Editing a minibinder against a MarR-type protein

The target is an HTH marR-type domain-containing protein from Paracoccaceae.

Target sequence: MNAIDYMDERPPPKMEERLLLIGSGNRKLRYSEIITYRVAQLHTRFNAQSTRILQTVSDISLSQWRILTVVNSSNDVTHTKISSISRIDKGQISRAVKSLIKDGYLETEDDLDDHRKSYLRLTPQASELLAKTLPLMQKRHDVLTDSLSDDQRTVLFEAFDTLDNLTELTEFT

Starting binder sequence: MMVDEFYLKANDRGARILDERELSEDDDEELHELVMDSFFAMQAQAPESEIRAAAKKLLEFIAKL

Predicted starting complex, target first:
Amino acid sequence: MNAIDYMDERPPPKMEERLLLIGSGNRKLRYSEIITYRVAQLHTRFNAQSTRILQTVSDISLSQWRILTVVNSSNDVTHTKISSISRIDKGQISRAVKSLIKDGYLETEDDLDDHRKSYLRLTPQASELLAKTLPLMQKRHDVLTDSLSDDQRTVLFEAFDTLDNLTELTEFT
Amino acid sequence: MMVDEFYLKANDRGARILDERELSEDDDEELHELVMDSFFAMQAQAPESEIRAAAKKLLEFIAKL
């Protein structure tokens, strides 16, 4: 029940100018030049793409697919482990896991030594789904990586590191 | 069309118009507000119907330009 990190504080309508990043002079800031806007839109585009890829061979959501991949790649998977690895909200994970069990993709298995522990495992149906979807997602990753030159990847990741370091600041003077 | 794709179609068009065209002050302000409204709904993970409504308003305004 922790407070959601707060994106609910929208600026008042008359304060749009406070959202603009001012470069040199008094020019109007273009959307294509706003780093945080560009990152958010690219993230949305990647998620939309992943969903389209999944839908060529399945009806599951991207969140469900991510949970299945965690269960596939890890031992002794619990709801808590999924939460820690996936960074998905714990309530959302609980609902997605229930749906995956209902639809025959996941099963629970009780620990023989500790009856309070319950583990998740893939069913054969989920293994078959992952056998179809994992190669598609790998190919997408390979194409994204190979479409950038070595120089582009170097500059991109240096920029990501710079921006990551800046996110530690609260005040900018 | 999936909500993400509908949102992207509308928001990308609105942002591009704002970046590339000179509009009247009133049209510029209203288009900017509609772009930002849809963007914040998407970032906040609002219900899909709310995201679709914001994107639809944006496309309807664009159609009048």

All structures and binding changes here are computed predictions, and none has been measured.

For the L18E mutant, predicted affinity falls relative to the starting design, the first parent. Leu18, on the binder's first helix, packs against target Tyr31. Glutamate keeps that contact, hydrogen-bonds to the tyrosine and forms a salt bridge with target Arg27, but the pose shifts and binder Met36 loses Tyr31. The new polar contacts apparently do not repay the loss of a hydrophobic neighbour for the ring. Leu18 stays.

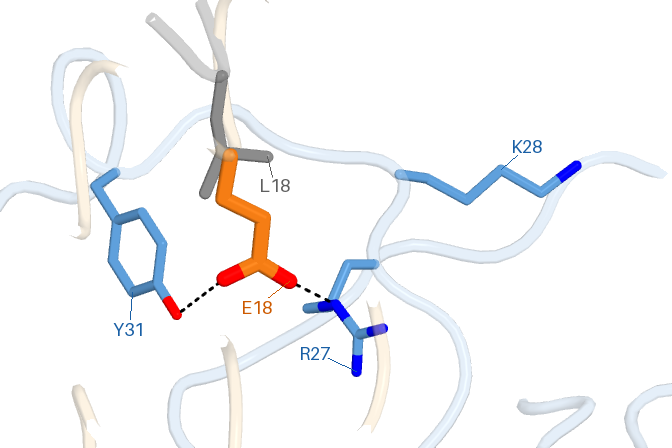
L18E with target Arg27, Lys28 and Tyr31, showing, as in all close-ups, the old side chain in gray, the new one in orange and target residues in blue. Only one of the repeated predictions is pictured each time, with dashes for its possible hydrogen bonds; the description keeps to bonds found in a majority of the models.

On the matter of Q43N, modelled binding is essentially unaffected. Gln43, on the binder's second helix, only grazes target Ala40, and the shorter asparagine does the same. So marginal a contact probably has little to lose, and the parent stands.

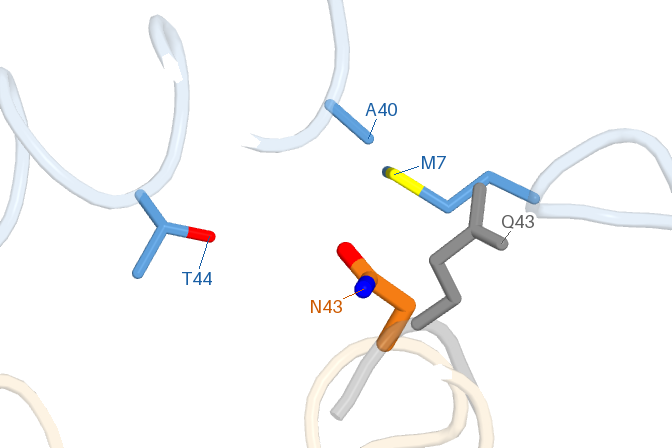
Q43N with target Met7, Ala40 and Thr44.

With H32E, the predicted association seems to hold. His32, on the binder's second helix, packs on target Tyr31 and hydrogen-bonds to it, whereas glutamate only brushes Tyr31 and target Arg18. The pose shifts, and binder Gln45 gains a hydrogen bond to target Gln92, which may offset the loss. The edit is not kept.

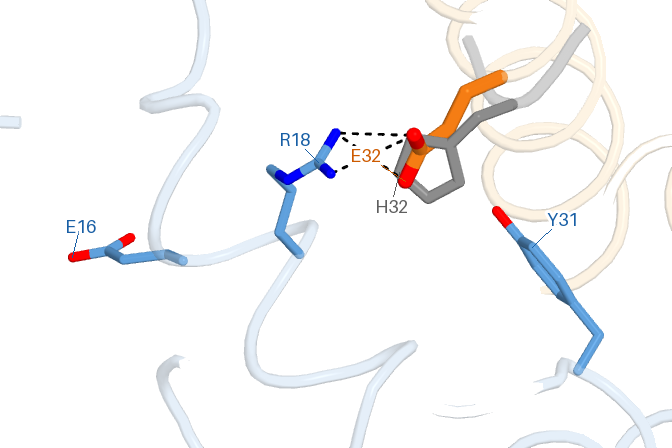
H32E with target Glu16, Arg18 and Tyr31.

For predicted binding, F40I is neutral. Phe40, on the binder's second helix, has no persistent contact with the target. Isoleucine packs against target Pro12, but this peripheral hydrophobic contact appears to add little. The parent is unchanged.

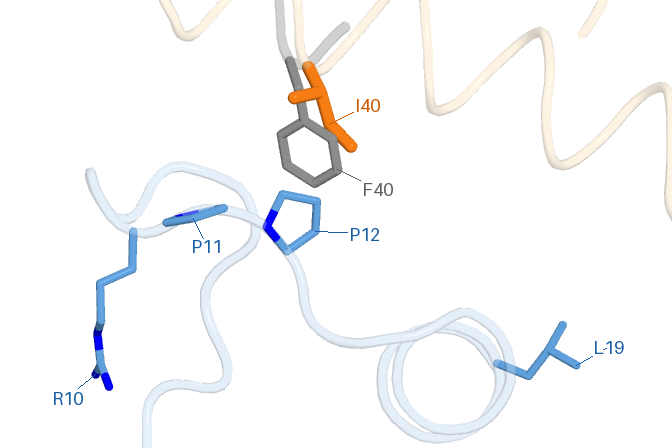
F40I with target Arg10, Pro11, Pro12 and Leu19.

As a result of N11P, predicted affinity decreases sharply. Asn11, in the binder's first helix, hydrogen-bonds to target Tyr37 and Gln41, and the mutant cannot be placed reliably on the target. Proline lacks both the side-chain amide and the backbone NH that a helix relies on, so lost bonds and a distorted helix could each contribute. Asn11 stays.

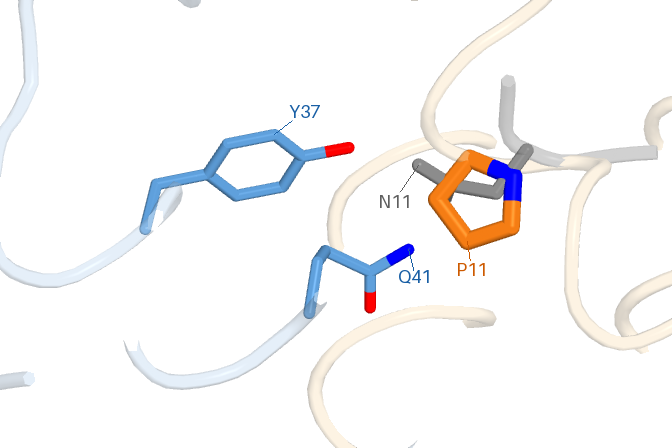
N11P with target Tyr37 and Gln41.

For the F40K mutant, predicted affinity rises. Where the binder's phenylalanine has no lasting contact, lysine just reaches target Leu20, which hardly explains the gain. A charged side chain may suit this peripheral site better than a hydrophobic one, which would also fit the neutral result with isoleucine. F40K is carried forward as the new parent.

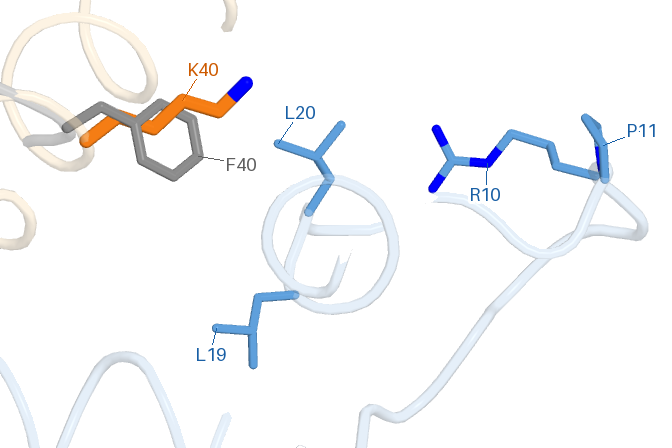
F40K with target Arg10, Pro11, Leu19 and Leu20.

On the matter of E20A, computed binding barely moves. Neither glutamate nor alanine at this site on the binder's first helix holds a contact with the target. Binder Arg21 now lies near target Arg27 and Arg30, but these like charges carry no evident net cost. The parent keeps Glu20.

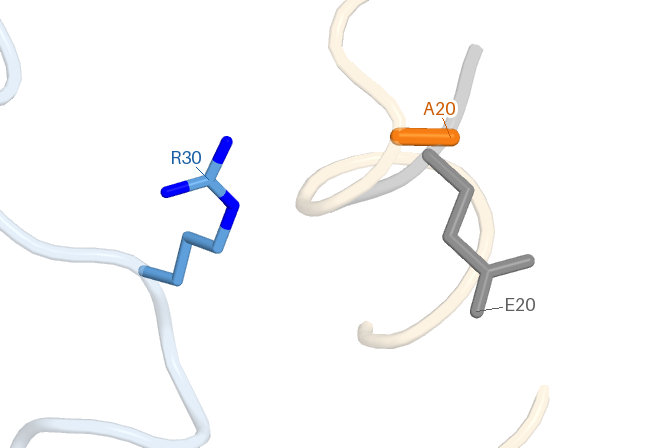
E20A with target Arg30.

With N11Y and D19N together, the predicted association seems to deteriorate severely, and no dependable pose emerges. In the parent's first helix, Asn11 bonds to target Tyr37 and Gln41, while Asp19 packs on target Arg30 and Tyr31 and hydrogen-bonds to the backbone of Tyr31 and Ser32. Tyrosine may be too bulky for the first site, and asparagine removes the charge at the second. Their effects cannot be separated, and both are discarded.

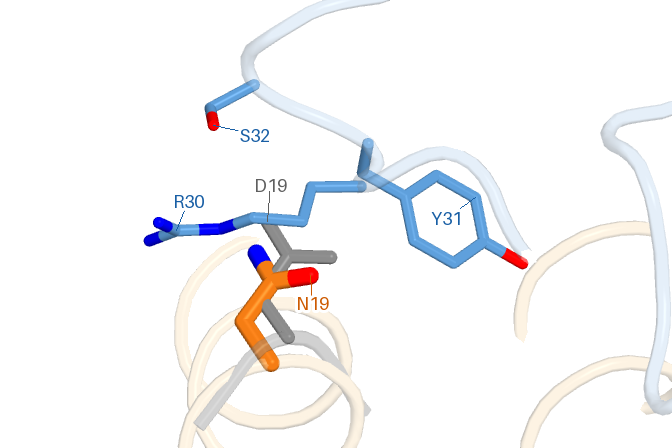
D19N with target Arg30, Tyr31 and Ser32, the mutant laid onto the parent's pose.

For predicted binding, the pair L8Q and V35E is strongly detrimental. Leu8, on the binder's first helix, packs on target Thr44 and Arg45, and Val35, on the second, packs on target Tyr31. The mutant has no convincing placement. Both edits put polar groups at hydrophobic contacts, where shedding water is costly, so either could be responsible. Neither is kept.

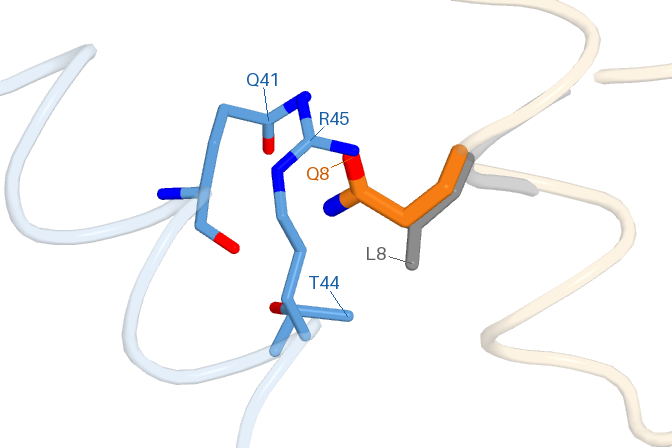
L8Q with target Gln41, Thr44 and Arg45, the mutant laid onto the parent's pose.

As a result of L8Y and D28V, predicted affinity decreases steeply, again leaving the pose uncertain. Tyrosine may crowd the space that binder Leu8 fills against target Thr44 and Arg45. Asp28, on the binder's second helix, only skims target Ser24 in the parent, but valine removes its charge and is a poorer helix former, so it may share the blame. The parent stands.

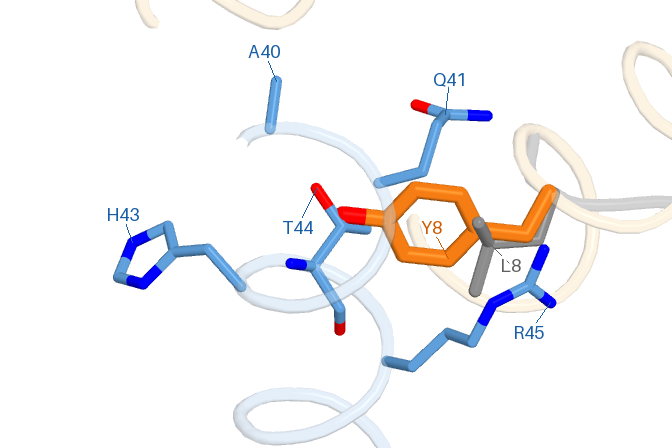
L8Y with target Ala40, Gln41, His43, Thr44 and Arg45, the mutant laid onto the parent's pose.

For the M36R mutant, predicted affinity stays about level. Met36, on the binder's second helix, packs on target Tyr31, while arginine leaves the ring and lightly touches target Ile22. This contact looks dispensable, perhaps because several other binder residues surround the tyrosine. The edit is not adopted.

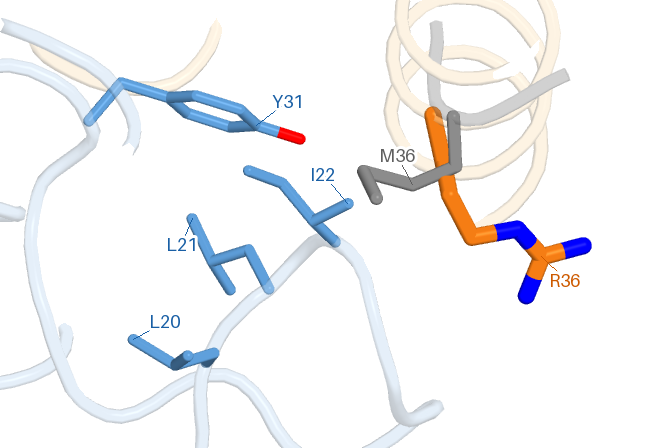
M36R with target Leu20, Leu21, Ile22 and Tyr31.

On the matter of Y7T with A15R, modelled binding suffers badly, and no trustworthy complex forms. Both sites are on the binder's first helix. Tyr7 hydrogen-bonds to target Gln41 and packs on it and Thr44, while Ala15 sits against target Tyr31 and Tyr37. Threonine is probably too short to replace the ring, and arginine may be too large for the alanine's space, though neither is tested alone. Both are dropped.

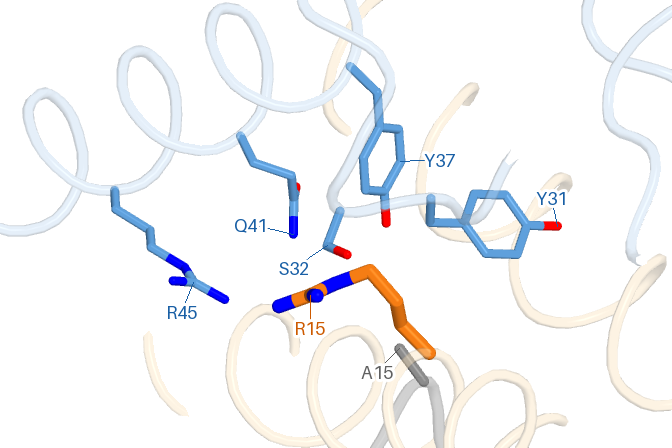
A15R with target Tyr31, Ser32, Tyr37, Gln41 and Arg45.

With M2Q and D4F, the predicted association seems to improve. In the binder's N-terminal loop, Met2 packs on target Thr51. Glutamine keeps that contact, packs on target Ala48 and hydrogen-bonds to its backbone. On the first helix, Asp4 touches target Thr44 and Ala48, and phenylalanine extends the packing to Asn47. Binder Met42 also gains a contact with Thr44. A ring plausibly suits this uncharged patch better than a carboxylate, but the new hydrogen bond may matter too, so the credit belongs to the pair. Both edits join F40K in the new parent.

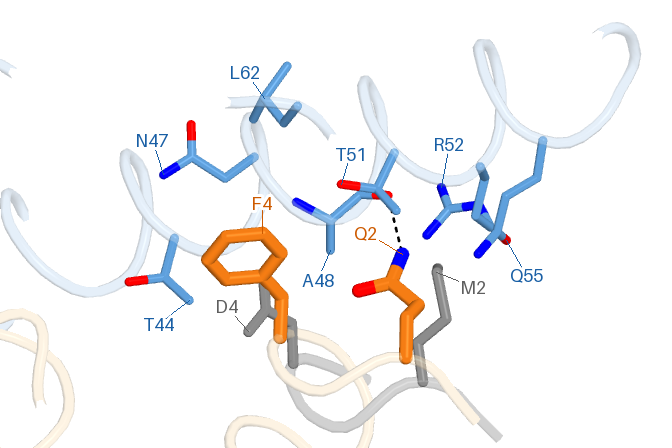
D4F and M2Q with target Thr44, Asn47, Ala48, Thr51, Arg52, Gln55 and Leu62.

For predicted binding, F39P is highly detrimental. Phe39, on the binder's second helix, packs on target Tyr37 and Ala40, and with proline the binder finds no reliable position. The edit removes a broad aromatic surface and probably disrupts the helix as well. Phe39 stays.

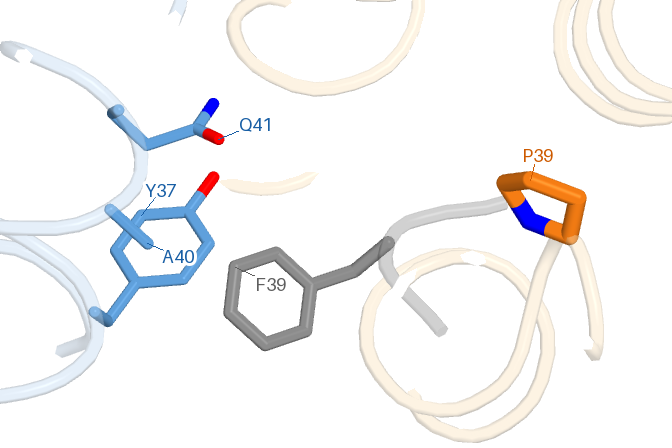
F39P with target Tyr37, Ala40 and Gln41, the mutant laid onto the parent's pose.

As a result of E20Y, predicted affinity roughly holds. Binder Glu20 has no regular partner, while tyrosine packs on target Arg30. The pose shifts, and binder Ala15 loses target Tyr37, so gain and loss may cancel. As with alanine, this site looks tolerant but unrewarding, and the parent is retained.

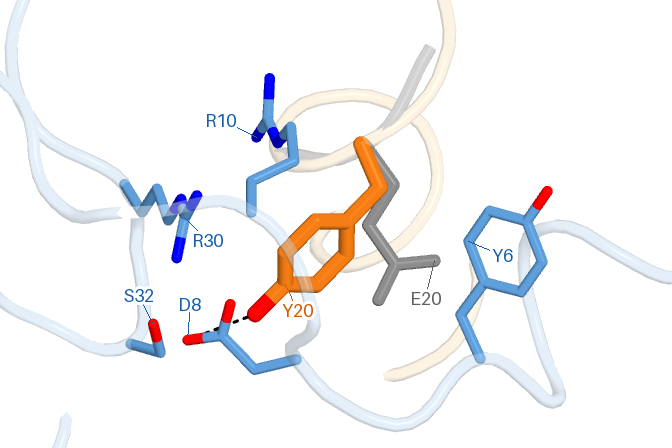
E20Y with target Tyr6, Asp8, Arg10, Arg30 and Ser32, the parent laid onto the mutant's pose.

For the E5M mutant, predicted affinity falls a long way. Glu5, on the binder's first helix, packs on target Arg52 and forms a salt bridge with it. Methionine keeps the packing but cannot pair with the charge, which points to the salt bridge as the valuable part of this contact. Glu5 stays.

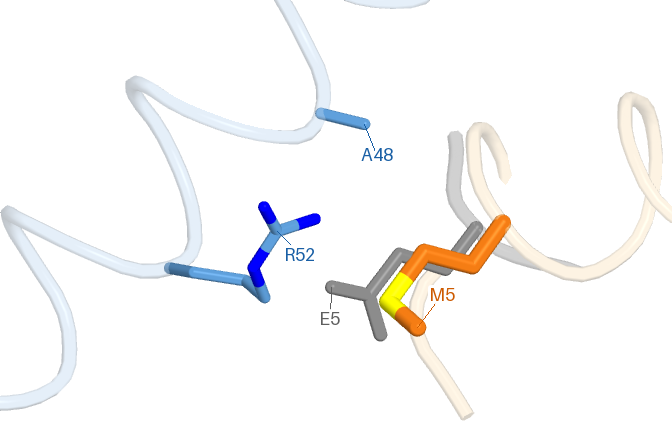
E5M with target Ala48 and Arg52.

On the matter of D19Q, computed binding suffers heavily. Glutamine still packs on target Tyr31, but loses binder Asp19's contact with Arg30 and its hydrogen bonds to the backbone of Tyr31 and Ser32. Elsewhere, binder His32 gains target Leu21 and binder Ala15 loses target Tyr37. A short, charged carboxylate seems to fit this stretch of backbone in a way that a longer, neutral amide cannot. Asp19 stays.

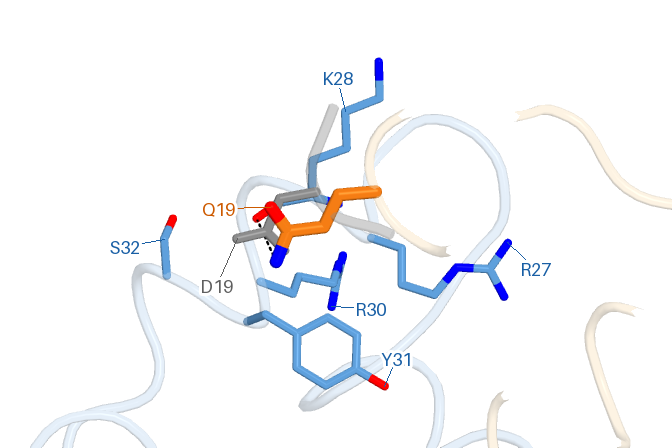
D19Q with target Arg27, Lys28, Arg30, Tyr31 and Ser32.

With D12E and D19A, the predicted association seems to deteriorate greatly. On the binder's first helix, Glu12 preserves Asp12's hydrogen bond to target Gln41 and salt bridge with Arg45. Ala19 gives up all of the aspartate's contacts and merely grazes target Asn2. The pose shifts, and binder Ala15 again loses target Tyr37. Given the D19Q result, losing Asp19 is the likelier cause, although D12E is not tested separately. Neither edit is kept.

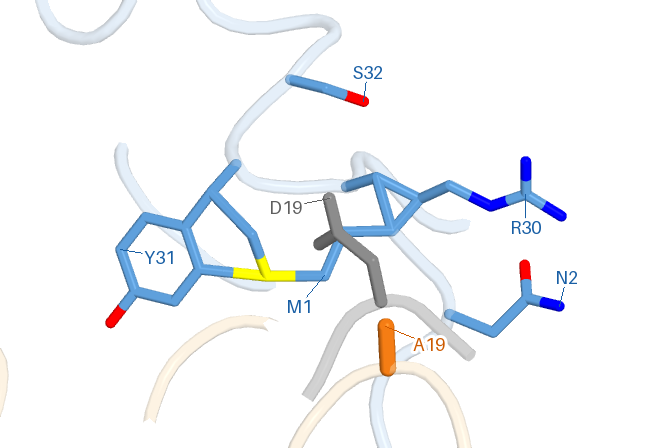
D19A with target Met1, Asn2, Arg30, Tyr31 and Ser32.

For predicted binding, the pair F4Y and V35M is detrimental. Binder Tyr4 packs on target Thr44, Asn47 and Ala48 just as phenylalanine does, and binder Met35 packs on target Tyr31 just as valine does. The contacts therefore do not explain the decline, and it cannot be assigned to either edit. The parent stands.

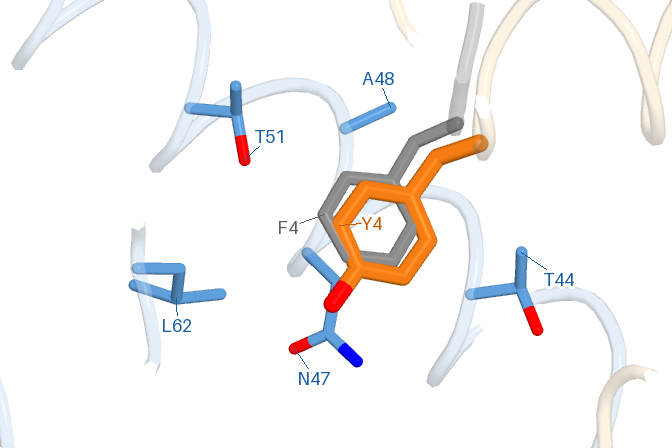
F4Y with target Thr44, Asn47, Ala48, Thr51 and Leu62.

The best design carries M2Q, D4F and F40K. It is predicted to bind far better than the starting design, and its interface is modelled with confidence.

Final binder sequence: MQVFEFYLKANDRGARILDERELSEDDDEELHELVMDSFKAMQAQAPESEIRAAAKKLLEFIAKL

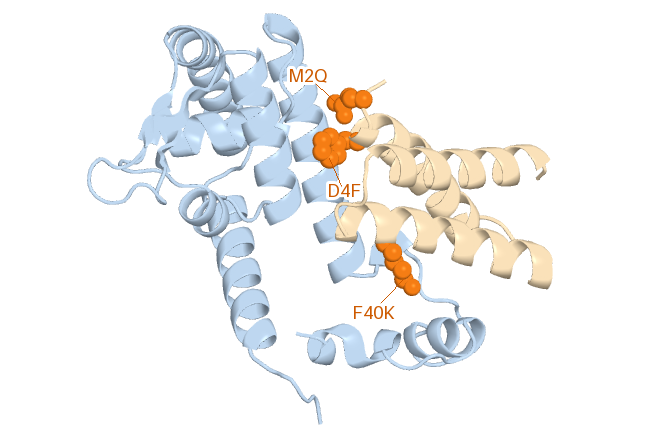
The whole final complex, with the target in pale blue, the binder in pale orange and the side chains that differ from the start as orange spheres.

The predictions favor a binder whose first helix runs along the target from Arg52 to Tyr31, with an acid near each end. The clearest cases are binder Glu5, paired with target Arg52, and binder Asp19, bonded to the backbone of target Tyr31 and Ser32. Between them, the favored design has an acid at binder position 12 for target Arg45, and the amide of binder Asn11 and the ring of Tyr7 for target Gln41. It keeps leucine at position 8 against target Thr44 and Arg45, and a small residue at 15 beside target Tyr31 and Tyr37. The evidence for positions 7, 8 and 15 comes only from paired edits.

The predictions also favor hydrophobic packing from binder Leu18 and Val35 on target Tyr31, and from binder Phe39 on target Tyr37 and Ala40. Binder Gln2 and Phe4 together suit the patch around target Ala48, and lysine is preferred at binder position 40 for reasons the contacts leave open. Binder positions 20, 32, 36 and 43 tolerate the substitutions tried. The changes predicted to be worth avoiding are proline within the contacting helices, loss of the acid at 5 or 19, glutamate at 18 and, less certainly, added bulk or polarity at the close hydrophobic contacts.